# Side-chain swaps in a nanobody against a bacterial PqqA binding protein

An aspartate in a short loop between a strand and a helix marks the site examined here on a bacterial PqqA binding protein. Around it, further acidic residues mix with hydrophobic ones. The binder is a 117-residue nanobody.

Target sequence: MRAEETDVPRLPRGVKLKYDQVRERHVLLAPERAFDIDETAAAVLELVDGQRTCGQIVDALALRFDEKREVIADDVRDMIGDLIARRVIER

Starting nanobody: QLQLVESGGGLVQAGGSLRLSCTASGSPFTMGWFRQGPGKEREFVAYITKLLDITYYADSVKGRFTISRDNAKNTLYLQMNSLKSEDTAVYYCAAGTLFSRTNADVWGKGTRVTVSS

The two are predicted to dock like this:
Amino acid sequence: MRAEETDVPRLPRGVKLKYDQVRERHVLLAPERAFDIDETAAAVLELVDGQRTCGQIVDALALRFDEKREVIADDVRDMIGDLIARRVIER
Amino acid sequence: QLQLVESGGGLVQAGGSLRLSCTASGSPFTMGWFRQGPGKEREFVAYITKLLDITYYADSVKGRFTISRDNAKNTLYLQMNSLKSEDTAVYYCAAGTLFSRTNADVWGKGTRVTVSS
Repeated sequence: MRAEETDVPRLPRGVKLKYDQVRERHVLLAPERAFDIDETAAAVLELVDGQRTCGQIVDALALRFDEKREVIADDVRDMIGDLIARRVIER
Repeated sequence: QLQLVESGGGLVQAGGSLRLSCTASGSPFTMGWFRQGPGKEREFVAYITKLLDITYYADSVKGRFTISRDNAKNTLYLQMNSLKSEDTAVYYCAAGTLFSRTNADVWGKGTRVTVSS
């Protein structure tokens, strides 16, 4: 299920994104477990702050990666939608 | 629900090459390969992200293995060159939005690769 451009996602209470400098890996911390995550999931989640819309997240990532918006928009919206459906992040 | 089906395993001589395929029933985000050799724990081999096709390889396979994906066909590939006996394992396709070098959301049943000396 794809997130709408106007959705404003946020991290639930008790969920944090951290960078483990020793292992050089991004870690998503939740109350009962931790996940190492890949670089692109980390890039998206760094922008999930409860203030940016999904459209603003897409815009920021397009600029950061020097890519056309159309190249990444559907994938970013799909990722956010999946994480919302799984209750890893909230709408 | 997402399903992953591996193929392409077999018997190959050391120094040879083999290409594994994995077909997904949907369009998962990160896809990758893990392997489990005889008497060993499962270990990470490689992954490729859907967003920007960023790849990462275990040190033991860098320069010899190439991971790729065809998003139109929902198919993941692993080109394995310069195979060594140490590469003998069951190779598992794995995928997910929460994908790490130790775990993934969904796993295939595996395909056996045997490298003979």

Every structure and binding outcome described here is a computational prediction, not a measurement. Residues are numbered sequentially along each chain, without an antibody scheme, and the loop aspartate is target D38. Each mutant is made from and compared with the working design, the best so far.

## 1. T49L

The binder bearing T49L is predicted to underperform the starting design by far. Binder T49 rests against target D38 and T40, whereas the mutant cannot be placed reliably. Leucine may be too long for this spot.

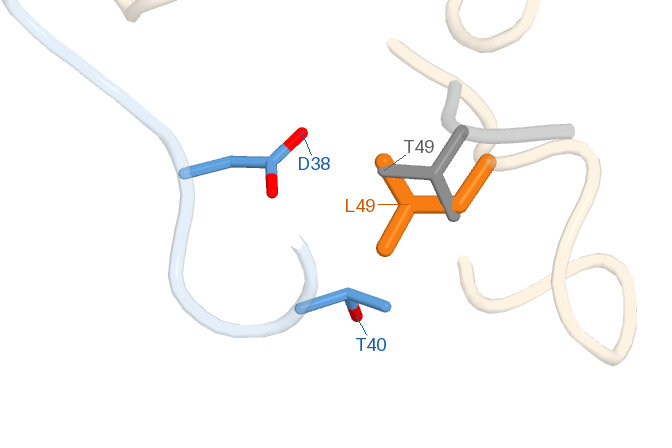
T49L beside target D38 and T40, with the old side chain gray, the new one orange and target residues blue. Only one of the repeated predictions is pictured each time, with dashes for its possible hydrogen bonds; a bond that most other predictions lack is treated as absent in the text.

## 2. F29Y

Against the target, the F29Y form is modelled to perform far worse than the working design. Binder F29 touches target D75 and M79, and with tyrosine no dependable complex emerges. The added hydroxyl may lack room or a hydrogen-bond partner.

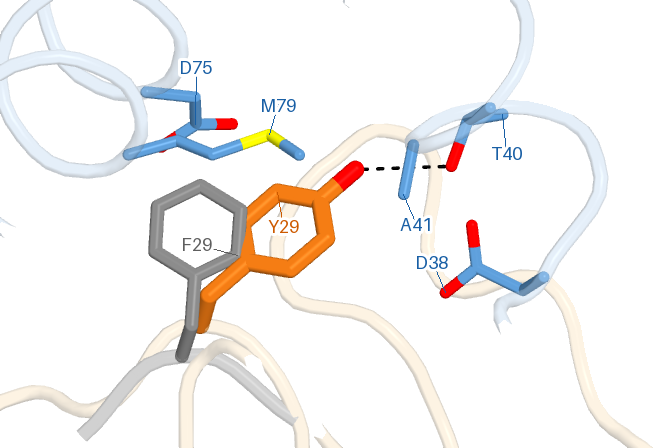
F29Y with target D38, T40, A41, D75 and M79.

## 3. L52V

It seems from the prediction that L52V binds more strongly than the working design, which it replaces. Binder L52 touches target F65 and E67, while valine keeps only F65. Binder T30, L51 and I54 gain packing against target D38, F65 and E39, respectively, so the shorter side chain may let other residues settle closer.

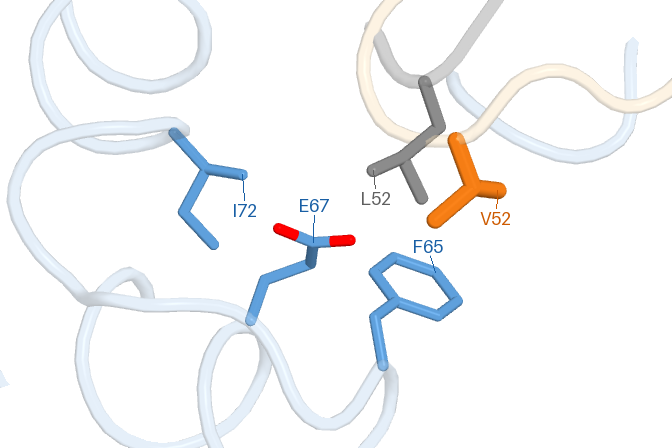
L52V with target F65, E67 and I72.

## 4. L98P

As a variant of the working design, L98P is a far weaker predicted binder. Binder L98 lies against target F35, L83 and R86, and the mutant finds no convincing placement. Proline shortens the hydrophobic reach and constrains the backbone, and either could be responsible.

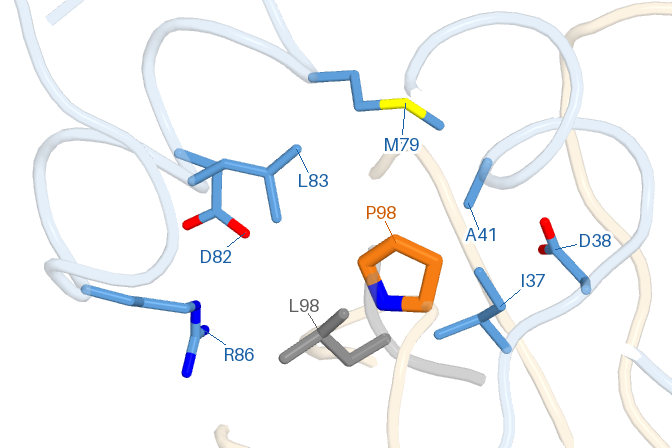
L98P with target residues including M79, D82, L83 and R86.

## 5. T30I

For the T30I mutant, the computed strength of binding shrinks sharply. Binder T30 touches target D38 and hydrogen-bonds to it, while the mutant's position is uncertain. Isoleucine has no hydroxyl, and losing that bond may be costly in this background.

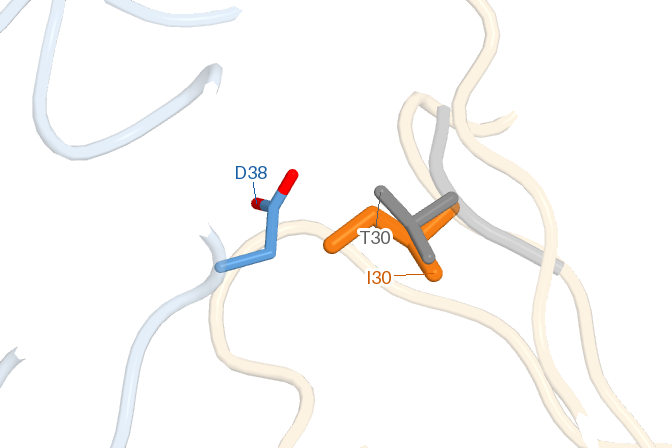
T30I beside target D38.

## 6. T49V/V52L/R101K

The binder bearing T49V/V52L/R101K is predicted to outperform the working design, and all three swaps carry forward. Binder V49 still touches target T40 but gives up threonine's hydrogen bond to it and the contact with D38. The restored L52 reaches target E67 and I72 as well as F65.

Binder R101 hydrogen-bonds to the backbone of target E24 but sits near the like-charged R25, whereas K101 makes no lasting contact, which may ease repulsion. Elsewhere, binder K50 gains a salt bridge with target D78. No single swap can be credited.

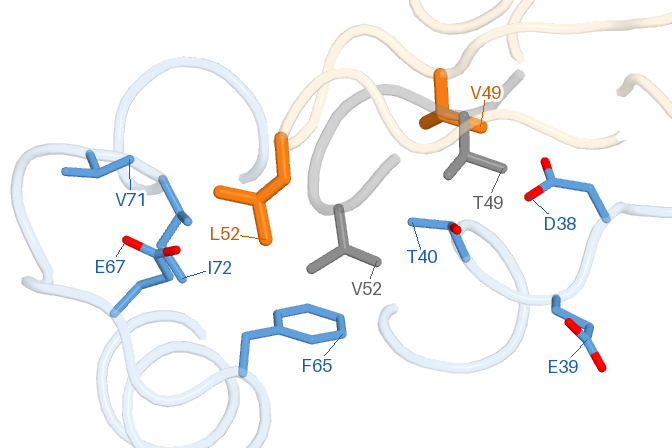
T49V and V52L with target residues including D38, T40, F65, E67 and I72.

## 7. F29Y

Against the target, the F29Y form again performs far worse in the prediction than the working design. Binder F29 now nestles against target T40, A41 and M79, yet tyrosine still yields no reliable complex. Failure in both backgrounds suggests that this spot suits a wholly nonpolar ring.

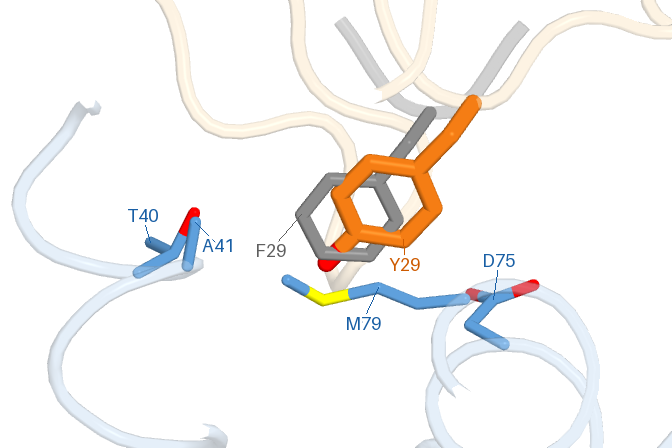
F29Y with target T40, A41, D75 and M79.

## 8. K50R

It seems from the model that K50R binds less strongly than the working design. Arginine keeps lysine's salt bridges with target D75 and D78 and adds packing against D78. Binder F29, however, trades target A41 for D75, and binder L51 loses target V76. The bulkier charged group may displace these hydrophobic residues.

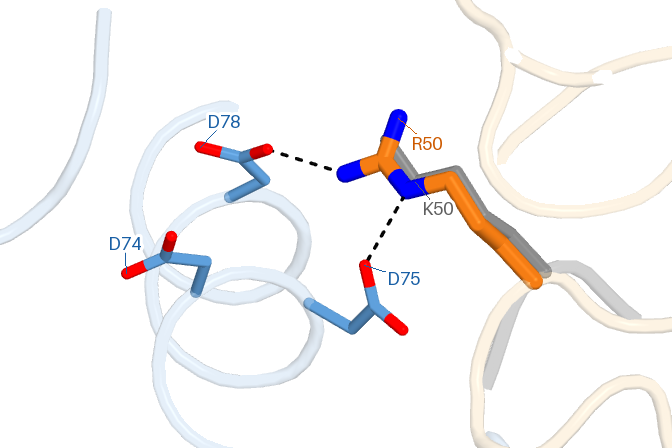
K50R with target D74, D75 and D78.

## 9. K50S/L52I/F99K

As a variant of the working design, K50S/L52I/F99K is expected to be a far weaker binder, and it cannot be placed with confidence. Serine cannot replace the salt bridges from binder K50 to target D75 and D78. The other swaps alter binder L52, which touches target F65, E67 and I72, and binder F99, whose backbone pairs with that of target D38. Lost charge is a plausible cause, but the effects cannot be separated.

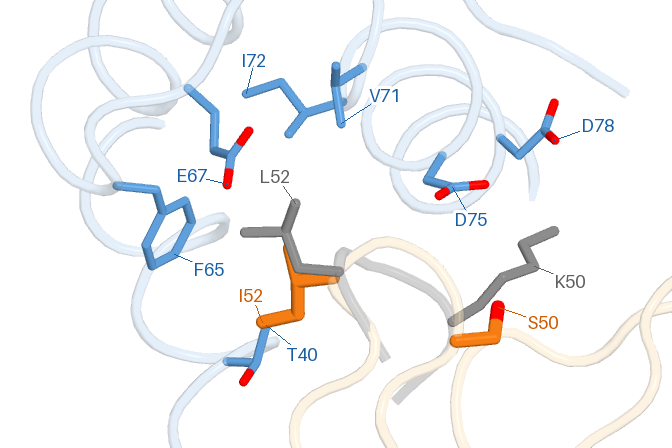
K50S and L52I, laid onto the earlier design's pose, with target residues including F65, E67, I72, D75 and D78.

## 10. V49P

For the V49P mutant, the predicted strength of binding falls steeply. Proline touches target T40 as valine does, but binder L51 loses target V76, and binder L52 loses target E67 and I72. Proline probably reshapes the loop carrying both leucines.

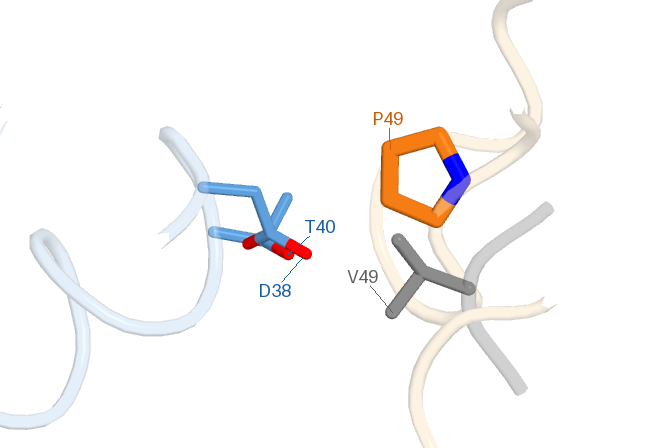
V49P with target D38 and T40.

## 11. S100G

The binder bearing S100G is computed to outperform the working design and takes its place. Serine lies against target D36 and I37, while glycine forms a backbone-to-backbone hydrogen bond with D36. Binder N103 also gains a bond to that residue's backbone, although binder D105 comes near the like-charged target D82. Removing the side chain apparently lets the binder's loop approach the target strand.

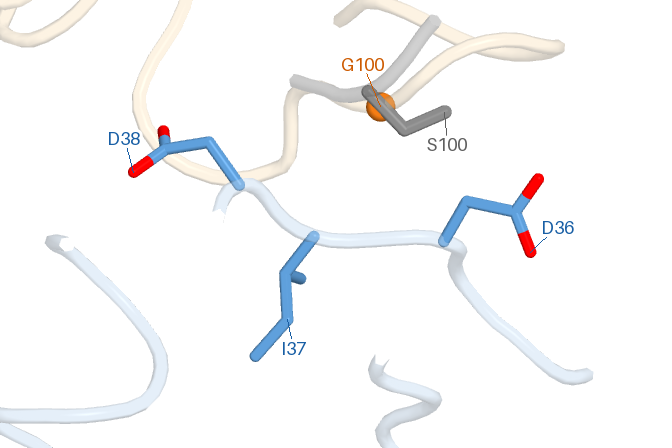
S100G with target D36, I37 and D38.

## 12. G100T

Against the target, the G100T form is predicted to perform far worse than the working design. Glycine's backbone bond with target D36 gives way to a complex too uncertain to interpret. Threonine branches next to the backbone and may block close approach.

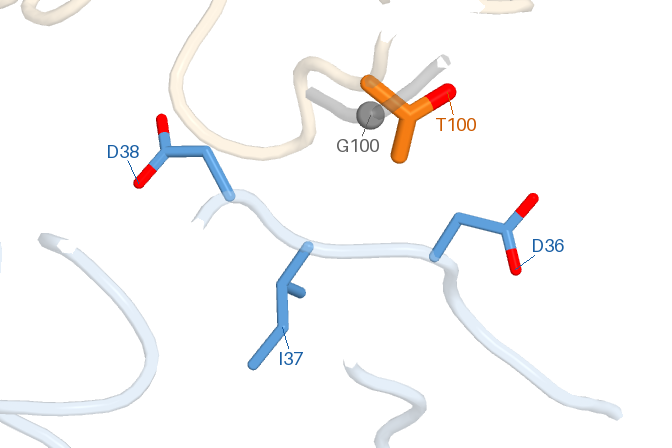
G100T with target D36, I37 and D38.

## 13. G100R

It seems from the prediction that G100R binds far less strongly than the working design. Arginine might complement the nearby target D36 and D38, yet no trustworthy arrangement replaces glycine's backbone pairing. Space appears to matter more than charge here.

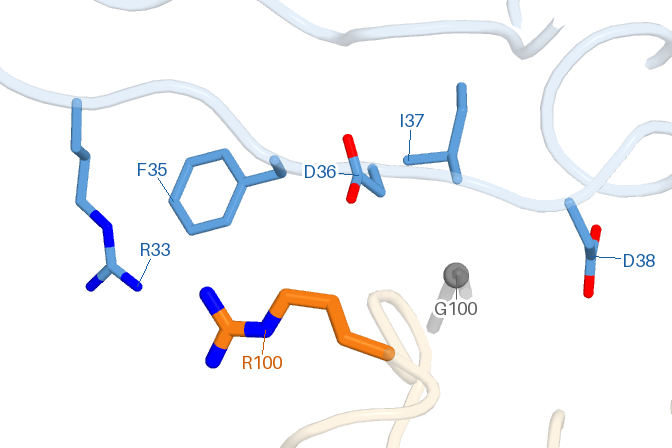
G100R with target R33, F35, D36, I37 and D38.

## 14. L51N

As a variant of the working design, L51N is a far weaker binder in the model. Binder L51 sits among target T40, I72, D75 and V76. Asparagine keeps only D75 of these and hydrogen-bonds to it and D74, while binder K50 loses its salt bridge with D75. The new polar bonds apparently do not repay the lost packing and charge pairing.

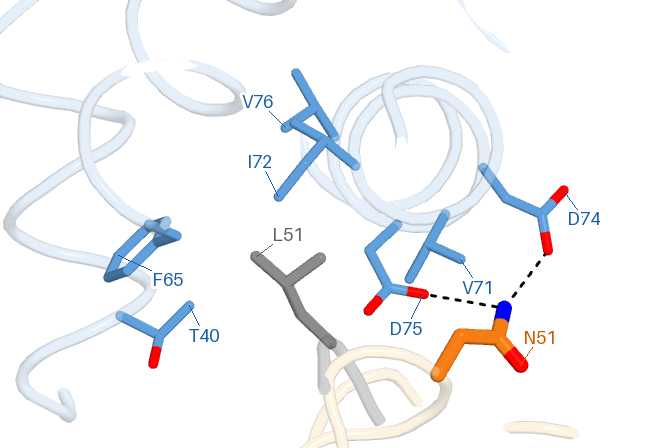
L51N with target residues including T40, I72, D74, D75 and V76.

## 15. P28T/K50R/G100S

For the P28T/K50R/G100S mutant, the expected strength of binding shrinks greatly. Binder residue 28 makes no consistent contact in either form. Binder R50 keeps the salt bridges but approaches the positive target R2, and the backbone bonds from binder residues 100 and 103 to target D36 disappear. Both R50 and S100 fare worse in single-swap comparisons, so they probably contribute, while the effect of P28T is unknown.

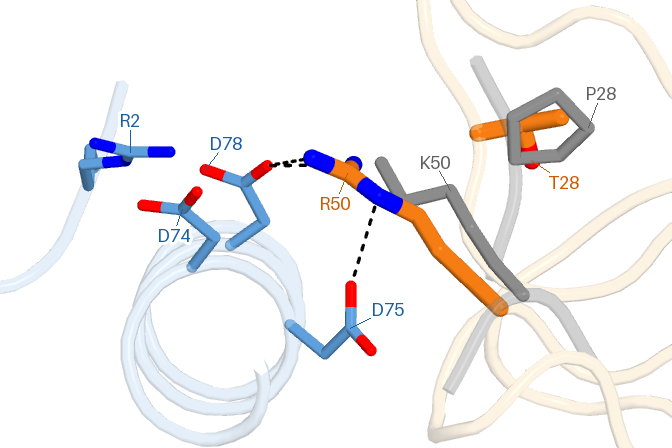
P28T and K50R with target R2, D74, D75 and D78.

## 16. L51T

The binder bearing L51T is predicted to underperform the working design by a wide margin. Threonine exchanges leucine's packing against target T40, I72, D75 and V76 for a hydrogen bond to D75. Like asparagine, it seems too small and polar for this patch.

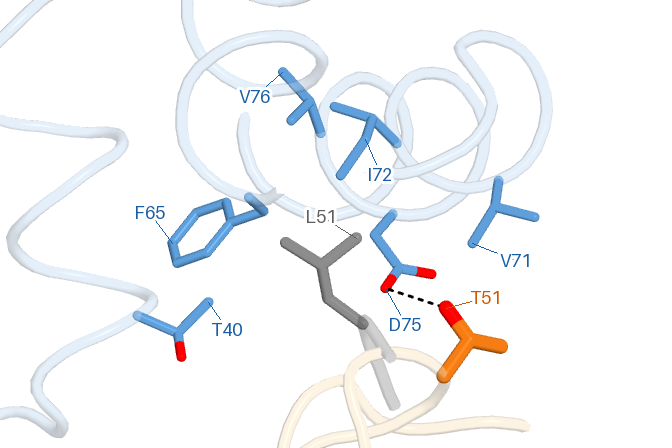
L51T with target residues including T40, I72, D75 and V76.

## 17. T30I

Against the target, the T30I form is now modelled to perform better than the working design, and the swap is kept. Isoleucine rests against target D38 in place of threonine's hydrogen bond. Binder Y47 and Y56 gain hydrogen bonds to target D38 and T40, respectively, and binder L98 reaches target V88.

The same swap fares badly in mutant 5, before the changes at binder positions 49, 52, 100 and 101. Y47 may now compensate for the missing hydroxyl, but the contacts do not show which change permits this.

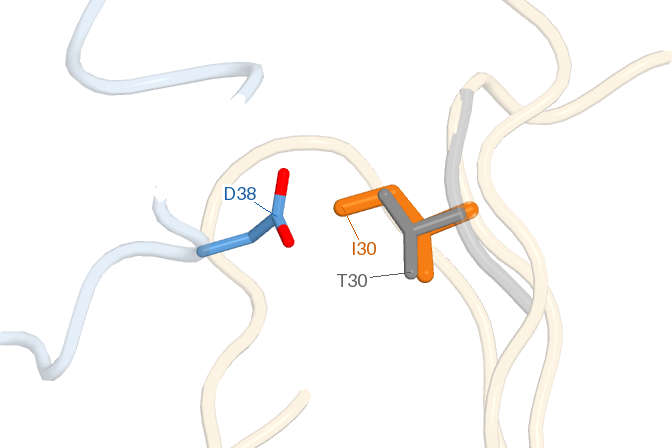
T30I beside target D38.

## 18. T97L

It seems from the model that T97L binds far less strongly than the working design. Leucine retains threonine's contacts with target M79 and L83 but only touches D82, where threonine forms a hydrogen bond. Binder L98 also loses target L83, so both the missing hydroxyl and crowding may contribute.

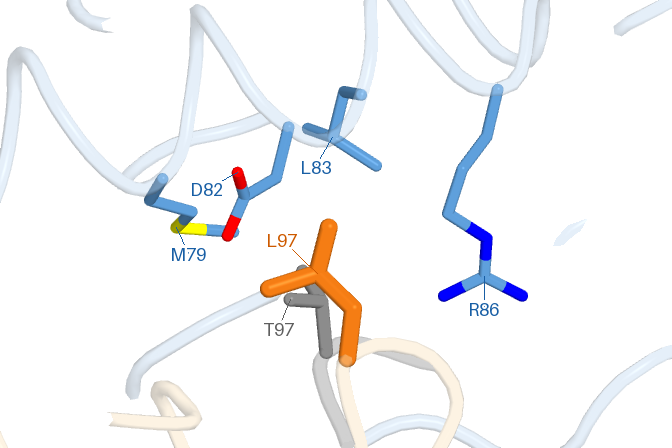
T97L with target M79, D82, L83 and R86.

## The final design and what the target favors

The best design overall is mutant 17, which differs from the start by T30I/T49V/S100G/R101K. It is predicted to bind far better than the starting nanobody, with a confidently modelled interface.

Final sequence: QLQLVESGGGLVQAGGSLRLSCTASGSPFIMGWFRQGPGKEREFVAYIVKLLDITYYADSVKGRFTISRDNAKNTLYLQMNSLKSEDTAVYYCAAGTLFGKTNADVWGKGTRVTVSS

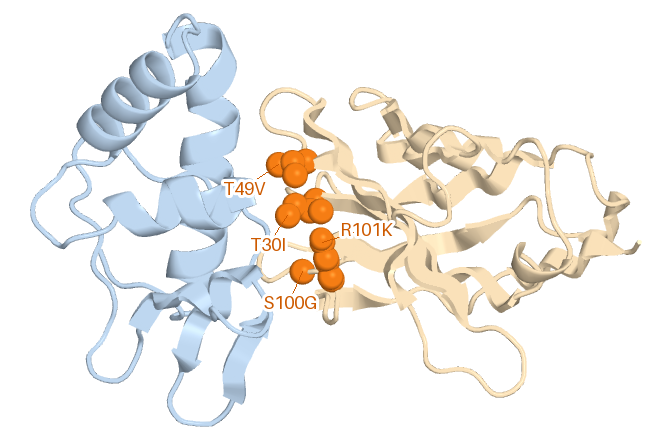
The whole final complex, with the target pale blue, the binder pale orange and the side chains that differ from the start as orange spheres.

Although the site is acidic, the predictions favor hydrophobic anchors: binder F29 on target A41 and M79, binder L51 on target I72 and V76, and binder L98 on target F35, L83 and V88. Leucine or valine at binder position 52 covers target F65, and a compact valine or threonine at 49 fits against target T40. Isoleucine at 30 is favored only in the later background, where binder Y47 bonds to target D38.

Among polar contacts, the predictions favor lysine over arginine at binder position 50 for target D75 and D78, and threonine at 97 for target D82. Glycine is preferred at 100, where the backbone of binder residues 99 and 100 pairs with target D38 and D36. The swaps to avoid in the binder, by these predictions, are tyrosine at 29, small polar residues at 51, leucine at 49 or 97, proline at 49 or 98, and branched or long side chains at 100.